Shaping a nanobody against an ArnR1-like winged helix-turn-helix domain

The binder covers a surface of helices, short strands and connecting loops, with both charged and nonpolar side chains. The target is an ArnR1-like winged helix-turn-helix domain-containing protein from unclassified Candidatus Bathyarchaeota. Nothing here is measured: structures and outcomes alike come from computer prediction.

Target: MERRTRYDIYADILEVIMKRGVMGVTRISYGANLPVDRAKEALEFLSERGMVKEADYGGNRGYVITAKGGEYVTAHRTVKRFIDE

Starting nanobody: QVQLQESGGGLVQAGGSLRLSCAASERDFDLLSMGWFRQAPGREREFLAQINGDGSQTYYAESVKDRTTISRDNAKNTVYLEMNNLNADDTGIYFCAAAWNYYLRGDEDYAYWGQGTQVTVSS

In silico complex, binder last:
């Protein structure tokens, strides 16, 4: 099965944000290879779970990852290593 | 869980160059943003430079921007700091630090710290 699960999508979004530090929905949509509607839905969920938050740094408004979001990415990578072996 | 160890400190002549290394014990090192800080005697710890997980973005404190380079080698789990044209004001303890969030640059925003390496600049 080549399609991403929702949990894979969350990890992809979080990694894109980690790389850039602050990102708006349109850039996240592009970076995570998602339609904008799907990216908005995922970001709403991640925000509700405290894995991202909105921030404004020097006029760059968007989402930043939290410590909990970082923990999700590392946990997801750990699980994937077991599954892909 | 992330452990950091700096190396490369010591005595350096004024006008010379500094090259520090920081080795990380983290399987997902490519996700960590890495920073360098220093603390001169009697002063507060100051931010020098940071680099994001894949090395595509760097940021430098204005006071050292023109003579400082941060880089990383993710195959070796190592981040580097190079600083040229050293003077006595560069004497201090240099710290490697790590965070999951690239954009935040305060020392309270970095969760993981090395023990530091002493750099002493002589004339």

Numbering is sequential along each chain. Each round alters the parent, the best design so far. Residues belong to the binder unless marked as the target's.

1. In CDR1, Asp30 forms a salt bridge with target Arg77; in CDR2, Ser56 has no steady contact. Does D30E+S56D make the binder less effective? Prediction: No, about equally effective, so the parent stays. Glu30 keeps the bridge and Asp56 finds no partner, suggesting that either acid suits position 30.

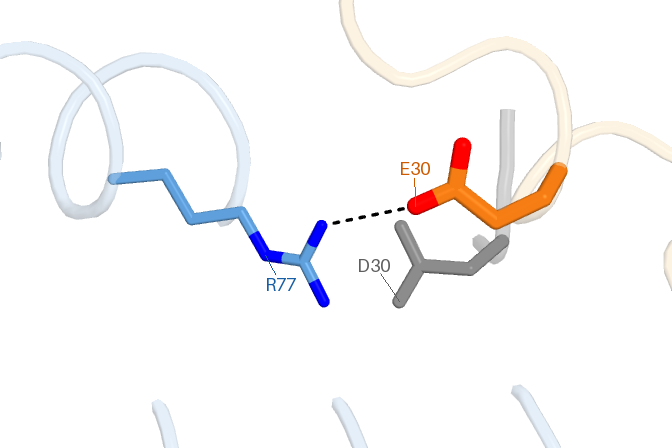
D30E beside target Arg77, with the old side chain gray, the new one orange and target residues blue. The close-ups each come from a single predicted structure, whose polar contacts are dashed; the discussion ignores those that don't recur across predictions.

2. D30Y+Y103L replaces that acid and CDR3's Tyr103, which lies against target Gly21, Val22 and Tyr57 and hydrogen-bonds to target Asn60 and the Tyr57 backbone. What happens to binding? Prediction: Decline. The model cannot place this variant reliably. Removing the charge and the hydroxyl could both contribute.

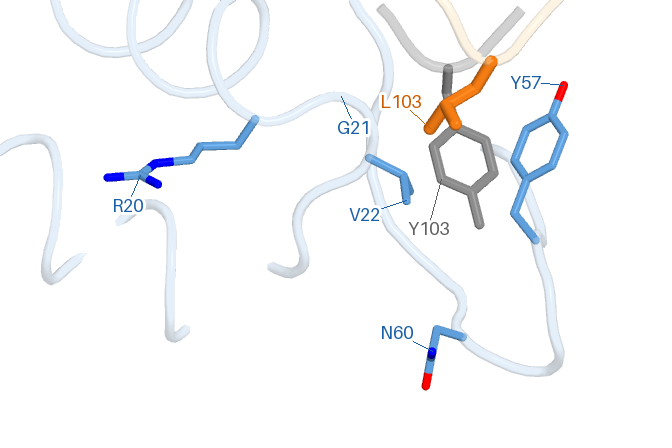
Y103L with target Arg20, Gly21, Val22, Tyr57 and Asn60.

3. Gln57 in CDR2 hydrogen-bonds to the backbone of target Lys19, and Leu104 in CDR3 rests on target Tyr57. Quick check on Q57E+L104I: gain, loss or wash? Prediction: Wash. Glu57 forms a salt bridge with target Arg20, while Ile104 loses steady contact. The two effects may cancel.

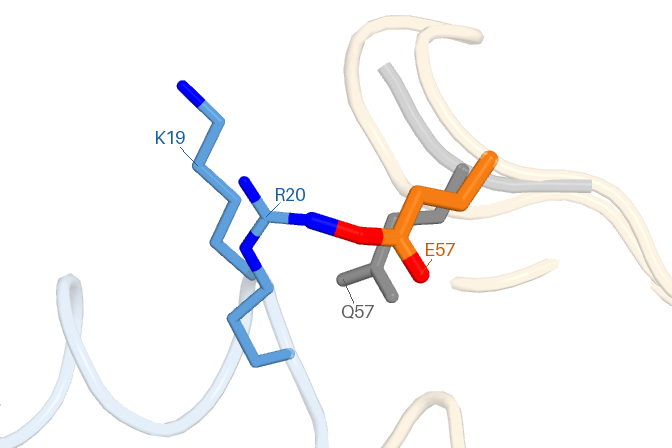
Q57E with target Lys19 and Arg20.

4. Y103R+D109F replaces the well-connected Tyr103 and a CDR3 aspartate with no steady contact. What would you expect it to do to binding? Prediction: Probably strengthen it, and this becomes the parent. Phe109 packs on target Tyr57, and Tyr102 gains a backbone hydrogen bond to target Met18. Arg103 lies against target Arg20 despite their like charges, so the aromatic packing is the likelier benefit, though neither change is tested alone.

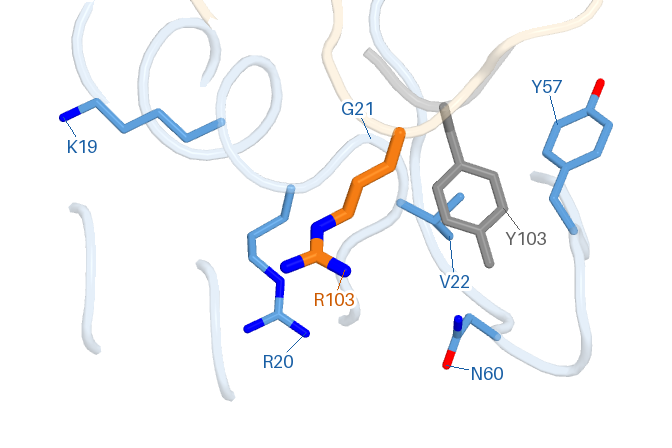
Y103R with target Arg20, Gly21, Val22 and Tyr57.

5. In CDR1, Asp28 touches target Thr74 and pairs with target Arg77 and Arg81, while Leu31 packs on target Val73 and Arg77. Does D28W+L31E make the binder less effective? Prediction: Yes, far less. No dependable binding position emerges. Tryptophan cannot form those salt bridges, and glutamate probably suits a nonpolar contact poorly.

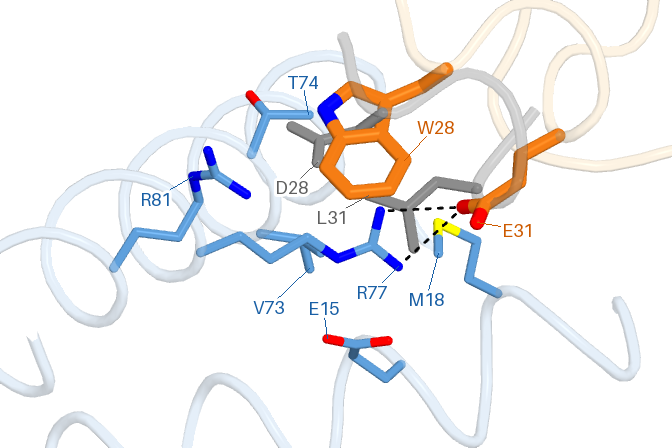
D28W and L31E with target Val73, Thr74, Arg77 and Arg81.

6. In CDR3, Asn101 only grazes target Met18, Gly21 and Ile65, while Leu104 now packs on target Gly21, Tyr57 and Val64. What verdict describes the effect of N101F+L104I? Prediction: Decline. Phe101 reaches target Ile65, but the binder shifts, Ile104 loses steady contact, and Trp100 leaves target Ala67 and Gly70. Extra bulk at 101 may displace the loop.

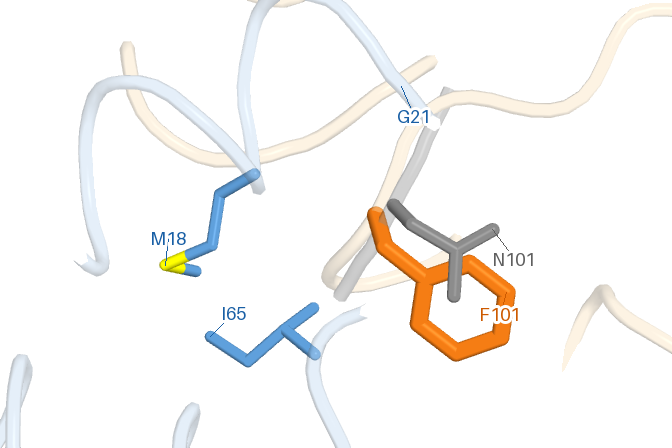
N101F with target Met18, Gly21 and Ile65.

7. D30R+L104Q replaces the acid facing target Arg77 and the leucine on target Gly21, Tyr57 and Val64. Gain, loss or wash? Prediction: A large loss. The modelled placement is uncertain. Arg30 would presumably repel target Arg77, and glutamine brings a polar group to a nonpolar patch.

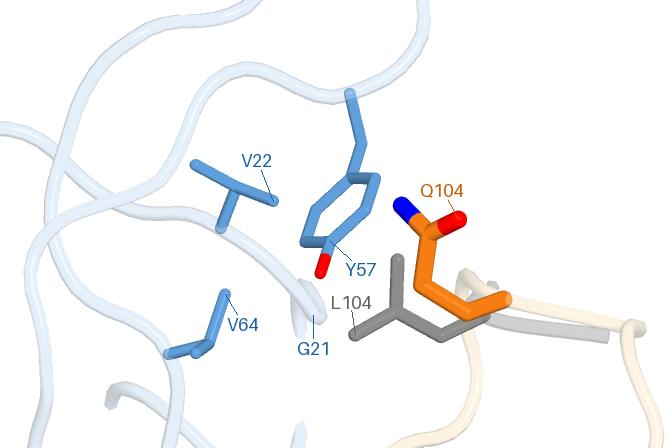
L104Q, laid onto the parent's pose, with target Gly21, Val22, Tyr57 and Val64.

8. Leu104 and Phe109 both lean on target Tyr57. What would L104P+F109A do to binding, if anything? Prediction: Probably weaken it. Neither replacement holds a steady contact, and Asp30 loses its salt bridge. The smaller side chains probably leave the target's ring poorly covered.

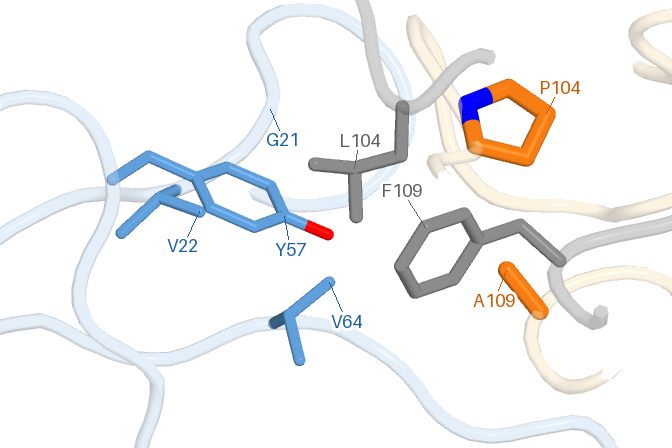
L104P and F109A with target Gly21, Val22, Tyr57 and Val64.

9. N101R+L104F enlarges the asparagine grazing target Ile65 and the leucine on target Gly21, Tyr57 and Val64. Is the binder less effective for it? Prediction: Yes, much less. Both new residues pack on the target, but Arg101 approaches target Lys53, and Phe104 lacks leucine's contact with target Gly21. Repulsion or poor fit may outweigh the packing.

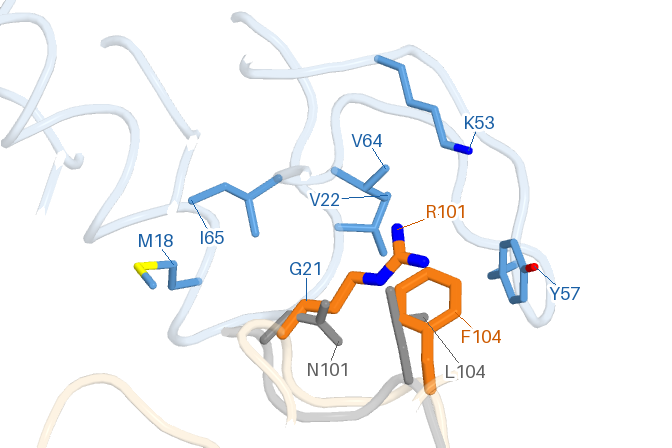
N101R and L104F with target Lys53, Tyr57, Val64 and Ile65.

10. The backbone of Tyr102 hydrogen-bonds to those of target Met18 and Gly21, and Arg103 lies on target Arg20. How would you sum up Y102I+R103L? Prediction: Steep decline. Leu103 still touches target Arg20, without the charge conflict, but Ile102 loses the backbone bonds. Isoleucine branches close to the main chain and may hinder that pairing.

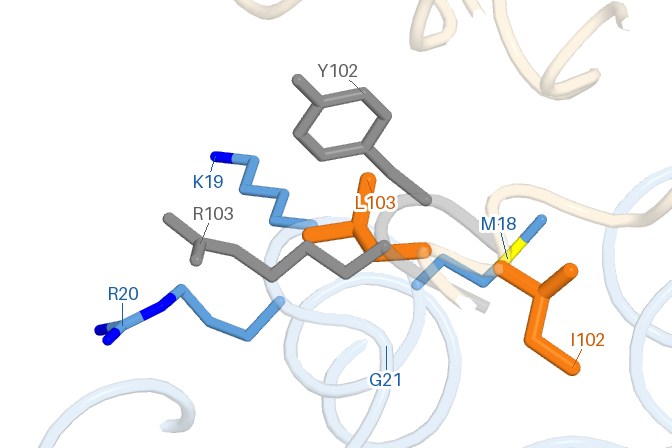
Y102I and R103L with target Met18, Lys19, Arg20 and Gly21.

11. D30N+R103L neutralizes the residues facing target Arg77 and Arg20. Is that a gain, a loss or a wash? Prediction: Loss. Leu103 settles on target Gly21 and Tyr57, but Asn30 has no steady contact and Tyr102 loses its bond to target Met18. Asparagine has aspartate's shape, so the vanished bridge points to a need for charge, although Leu103 may share the blame.

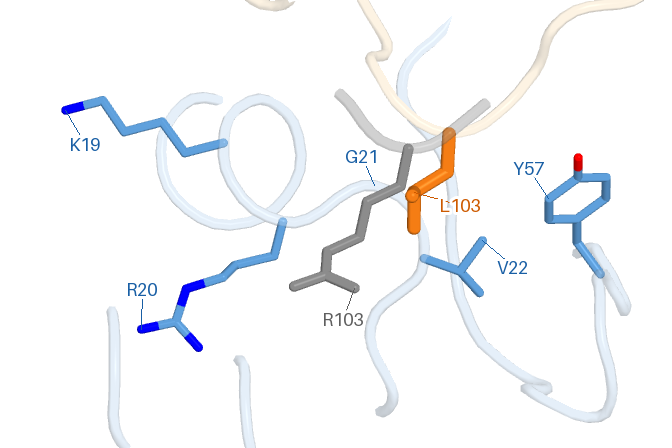
R103L with target Arg20, Gly21, Val22 and Tyr57.

12. Leu31 sits on target Val73 and Arg77, and Tyr102 pairs backbones with target Met18 and Gly21. What do you expect from L31I+Y102D? Prediction: Probably little change in binding. Ile31 packs on target Met18 and Arg77. Asp102 keeps the bond to target Met18 and adds a salt bridge with target Lys19, so a ring seems optional here.

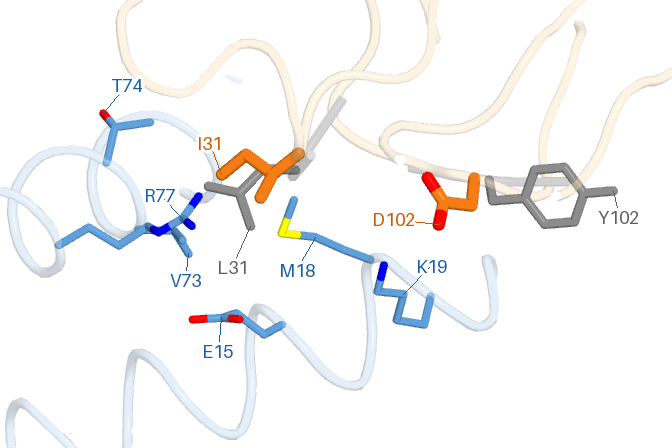
L31I and Y102D with target Met18, Lys19, Val73 and Arg77.

13. Y102L+R103Q replaces the backbone-paired tyrosine and the arginine against target Arg20. Does it make the binder less effective? Prediction: Yes. Leu102 touches target Lys19 but loses the backbone bonds, and Gln103 only brushes target Arg20. Leucine branches farther out than isoleucine, so branch position alone cannot explain the lost pairing.

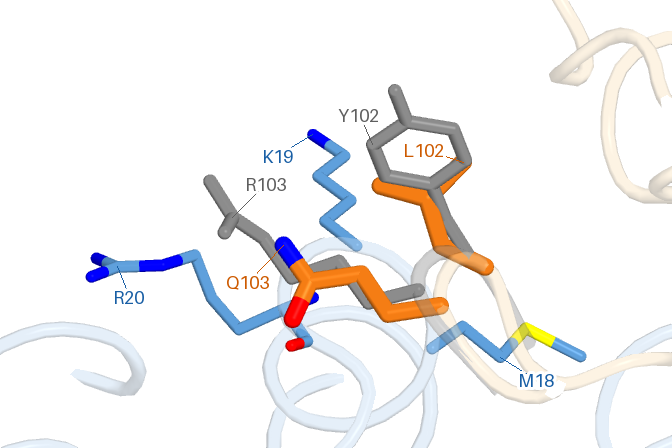
Y102L and R103Q with target Met18, Lys19 and Arg20.

14. Y102W+A111H alters the same tyrosine, bonded to target Met18 and Gly21, and a CDR3 alanine with no steady contact. What is the effect on binding, briefly? Prediction: Large improvement, and this becomes the parent. Trp102 keeps the bond to target Met18. His111 packs on target Ile65, Thr66 and Ala67 and hydrogen-bonds to the Ile65 backbone, while Trp100, Arg105 and Tyr112 also gain hydrogen bonds. The histidine plausibly extends the interface, but the credit cannot be divided.

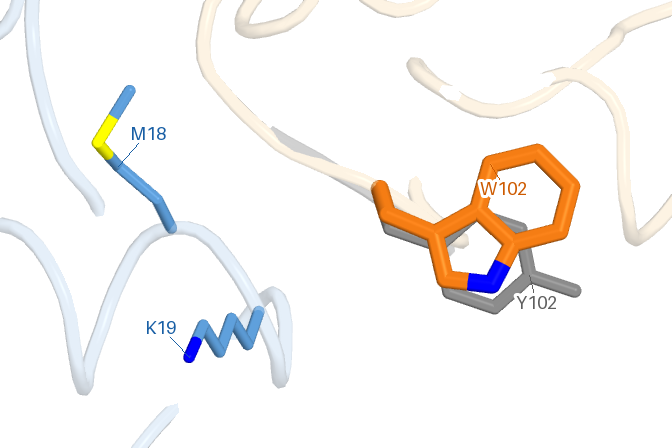
Y102W with target Met18 and Lys19.

15. Leu104 covers target Gly21, Val22, Tyr57 and Val64, and Arg105 makes a backbone hydrogen bond with target Tyr57. Quick check on L104Q+R105W: gain, loss or wash? Prediction: Loss. Gln104 merely skims the two valines, and Trp105 has no steady contact. The nonpolar patch again appears to prefer leucine.

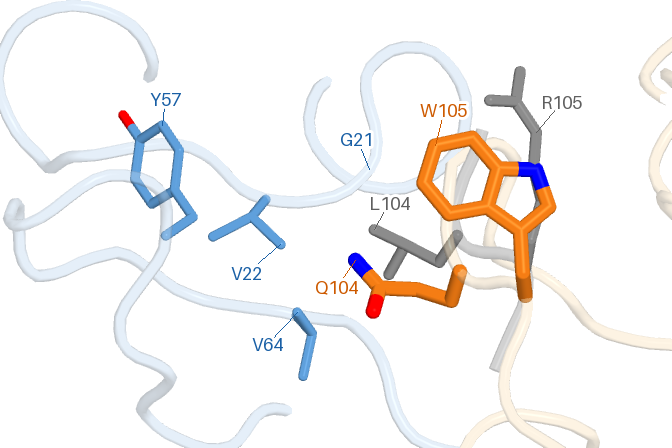
L104Q and R105W with target Gly21, Val22, Tyr57 and Val64.

16. Gly106 and Asp107 in CDR3 have no steady target contact. What would G106A+D107E do to binding? Prediction: Probably nothing. Ala106 just brushes target Tyr57 and Glu107 stays free, as might be expected of mild changes at the interface's edge.

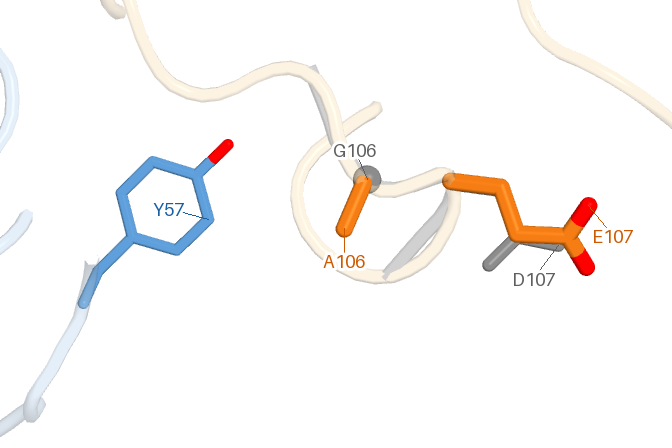
G106A and D107E with target Tyr57.

17. Trp100 in CDR3 spans target Met18, Ile65, Ala67, Gly70 and Thr74, and Leu104 fills its patch by target Tyr57. Does W100N+L104T leave the binder less effective? Prediction: Yes, by a wide margin. The binder shifts, Asn100 keeps only target Met18, and Thr104 loses steady contact. Small polar residues probably cannot fill either site.

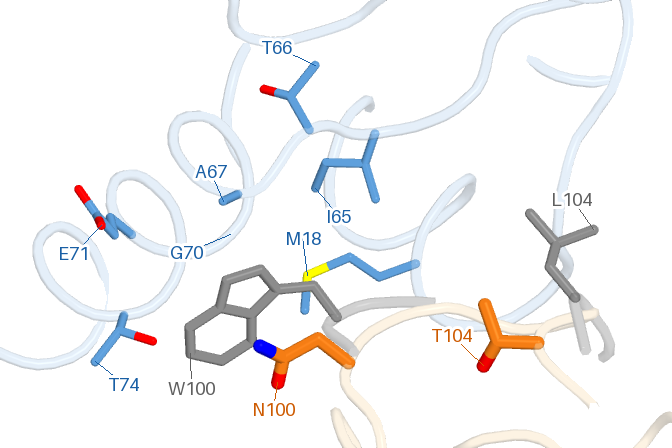
W100N and L104T with target Met18, Ile65, Ala67, Gly70 and Thr74.

18. At the start of CDR3, Ala99 has no steady contact, and Arg103 now only grazes target Arg20 and Tyr57. What does A99S+R103N bring? Prediction: Improvement, and this becomes the parent. Ser99 stays clear of the target and Asn103 hardly touches it. Asn101 gains packing and a hydrogen bond at target Ile65, and Trp102 packs on target Lys19, though Trp100 and His111 each lose a contact. The changed residues' own contacts do not explain the gain.

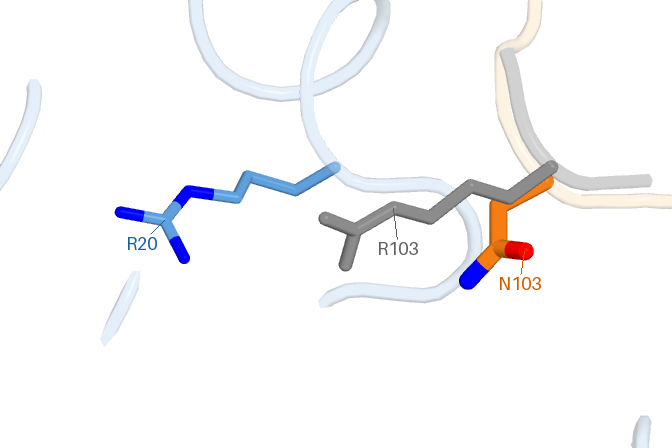
R103N with target Arg20.

19. Trp100 packs on target Met18, Ala67, Gly70 and Thr74, while Asn103 skims target Tyr57. Is W100V+N103H a gain, a loss or a wash? Prediction: A large loss. Val100 reaches only target Met18 and Ile65, His103 has no steady contact, and Leu104 slips off target Gly21 and Val64. Nonpolar character alone seems insufficient at 100; the broad ring probably matters.

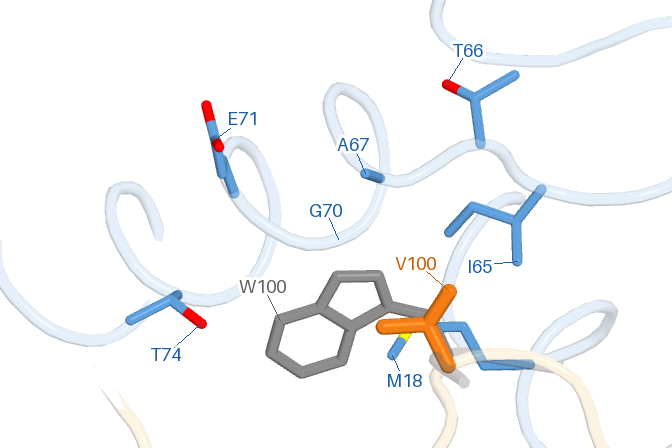
W100V with target Met18, Ile65, Ala67, Gly70 and Thr74.

The best design comes from round 18 and carries A99S+Y102W+Y103N+D109F+A111H. It is predicted to bind far better than the start, with a confidently modelled interface.

Final nanobody: QVQLQESGGGLVQAGGSLRLSCAASERDFDLLSMGWFRQAPGREREFLAQINGDGSQTYYAESVKDRTTISRDNAKNTVYLEMNNLNADDTGIYFCAASWNWNLRGDEFYHYWGQGTQVTVSS

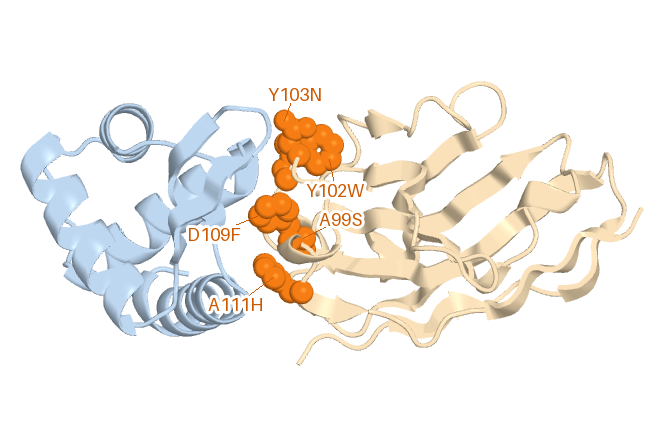
The final complex, with the target pale blue, the binder pale orange and side chains that differ from the start as orange spheres.

What does this target want? The predictions favor acids at binder positions 28 and 30, facing target Arg77 and Arg81, and leucine or isoleucine at 31. In CDR3 they favor tryptophan at 100 across target Met18, Ala67, Gly70 and Thr74, a compact asparagine at 101, and a residue at 102 that preserves backbone pairing with target Met18, as tryptophan, tyrosine and aspartate do. Leu104 and Phe109 cover target Tyr57, His111 meets target Ile65 to Ala67, and Asn103 needs little contact of its own.

The predictions argue against removing the CDR1 acids, shrinking Trp100, enlarging Asn101, placing leucine at 103 or an aliphatic residue at 102, and replacing Leu104. All changes come in pairs, so each single-position preference remains an inference.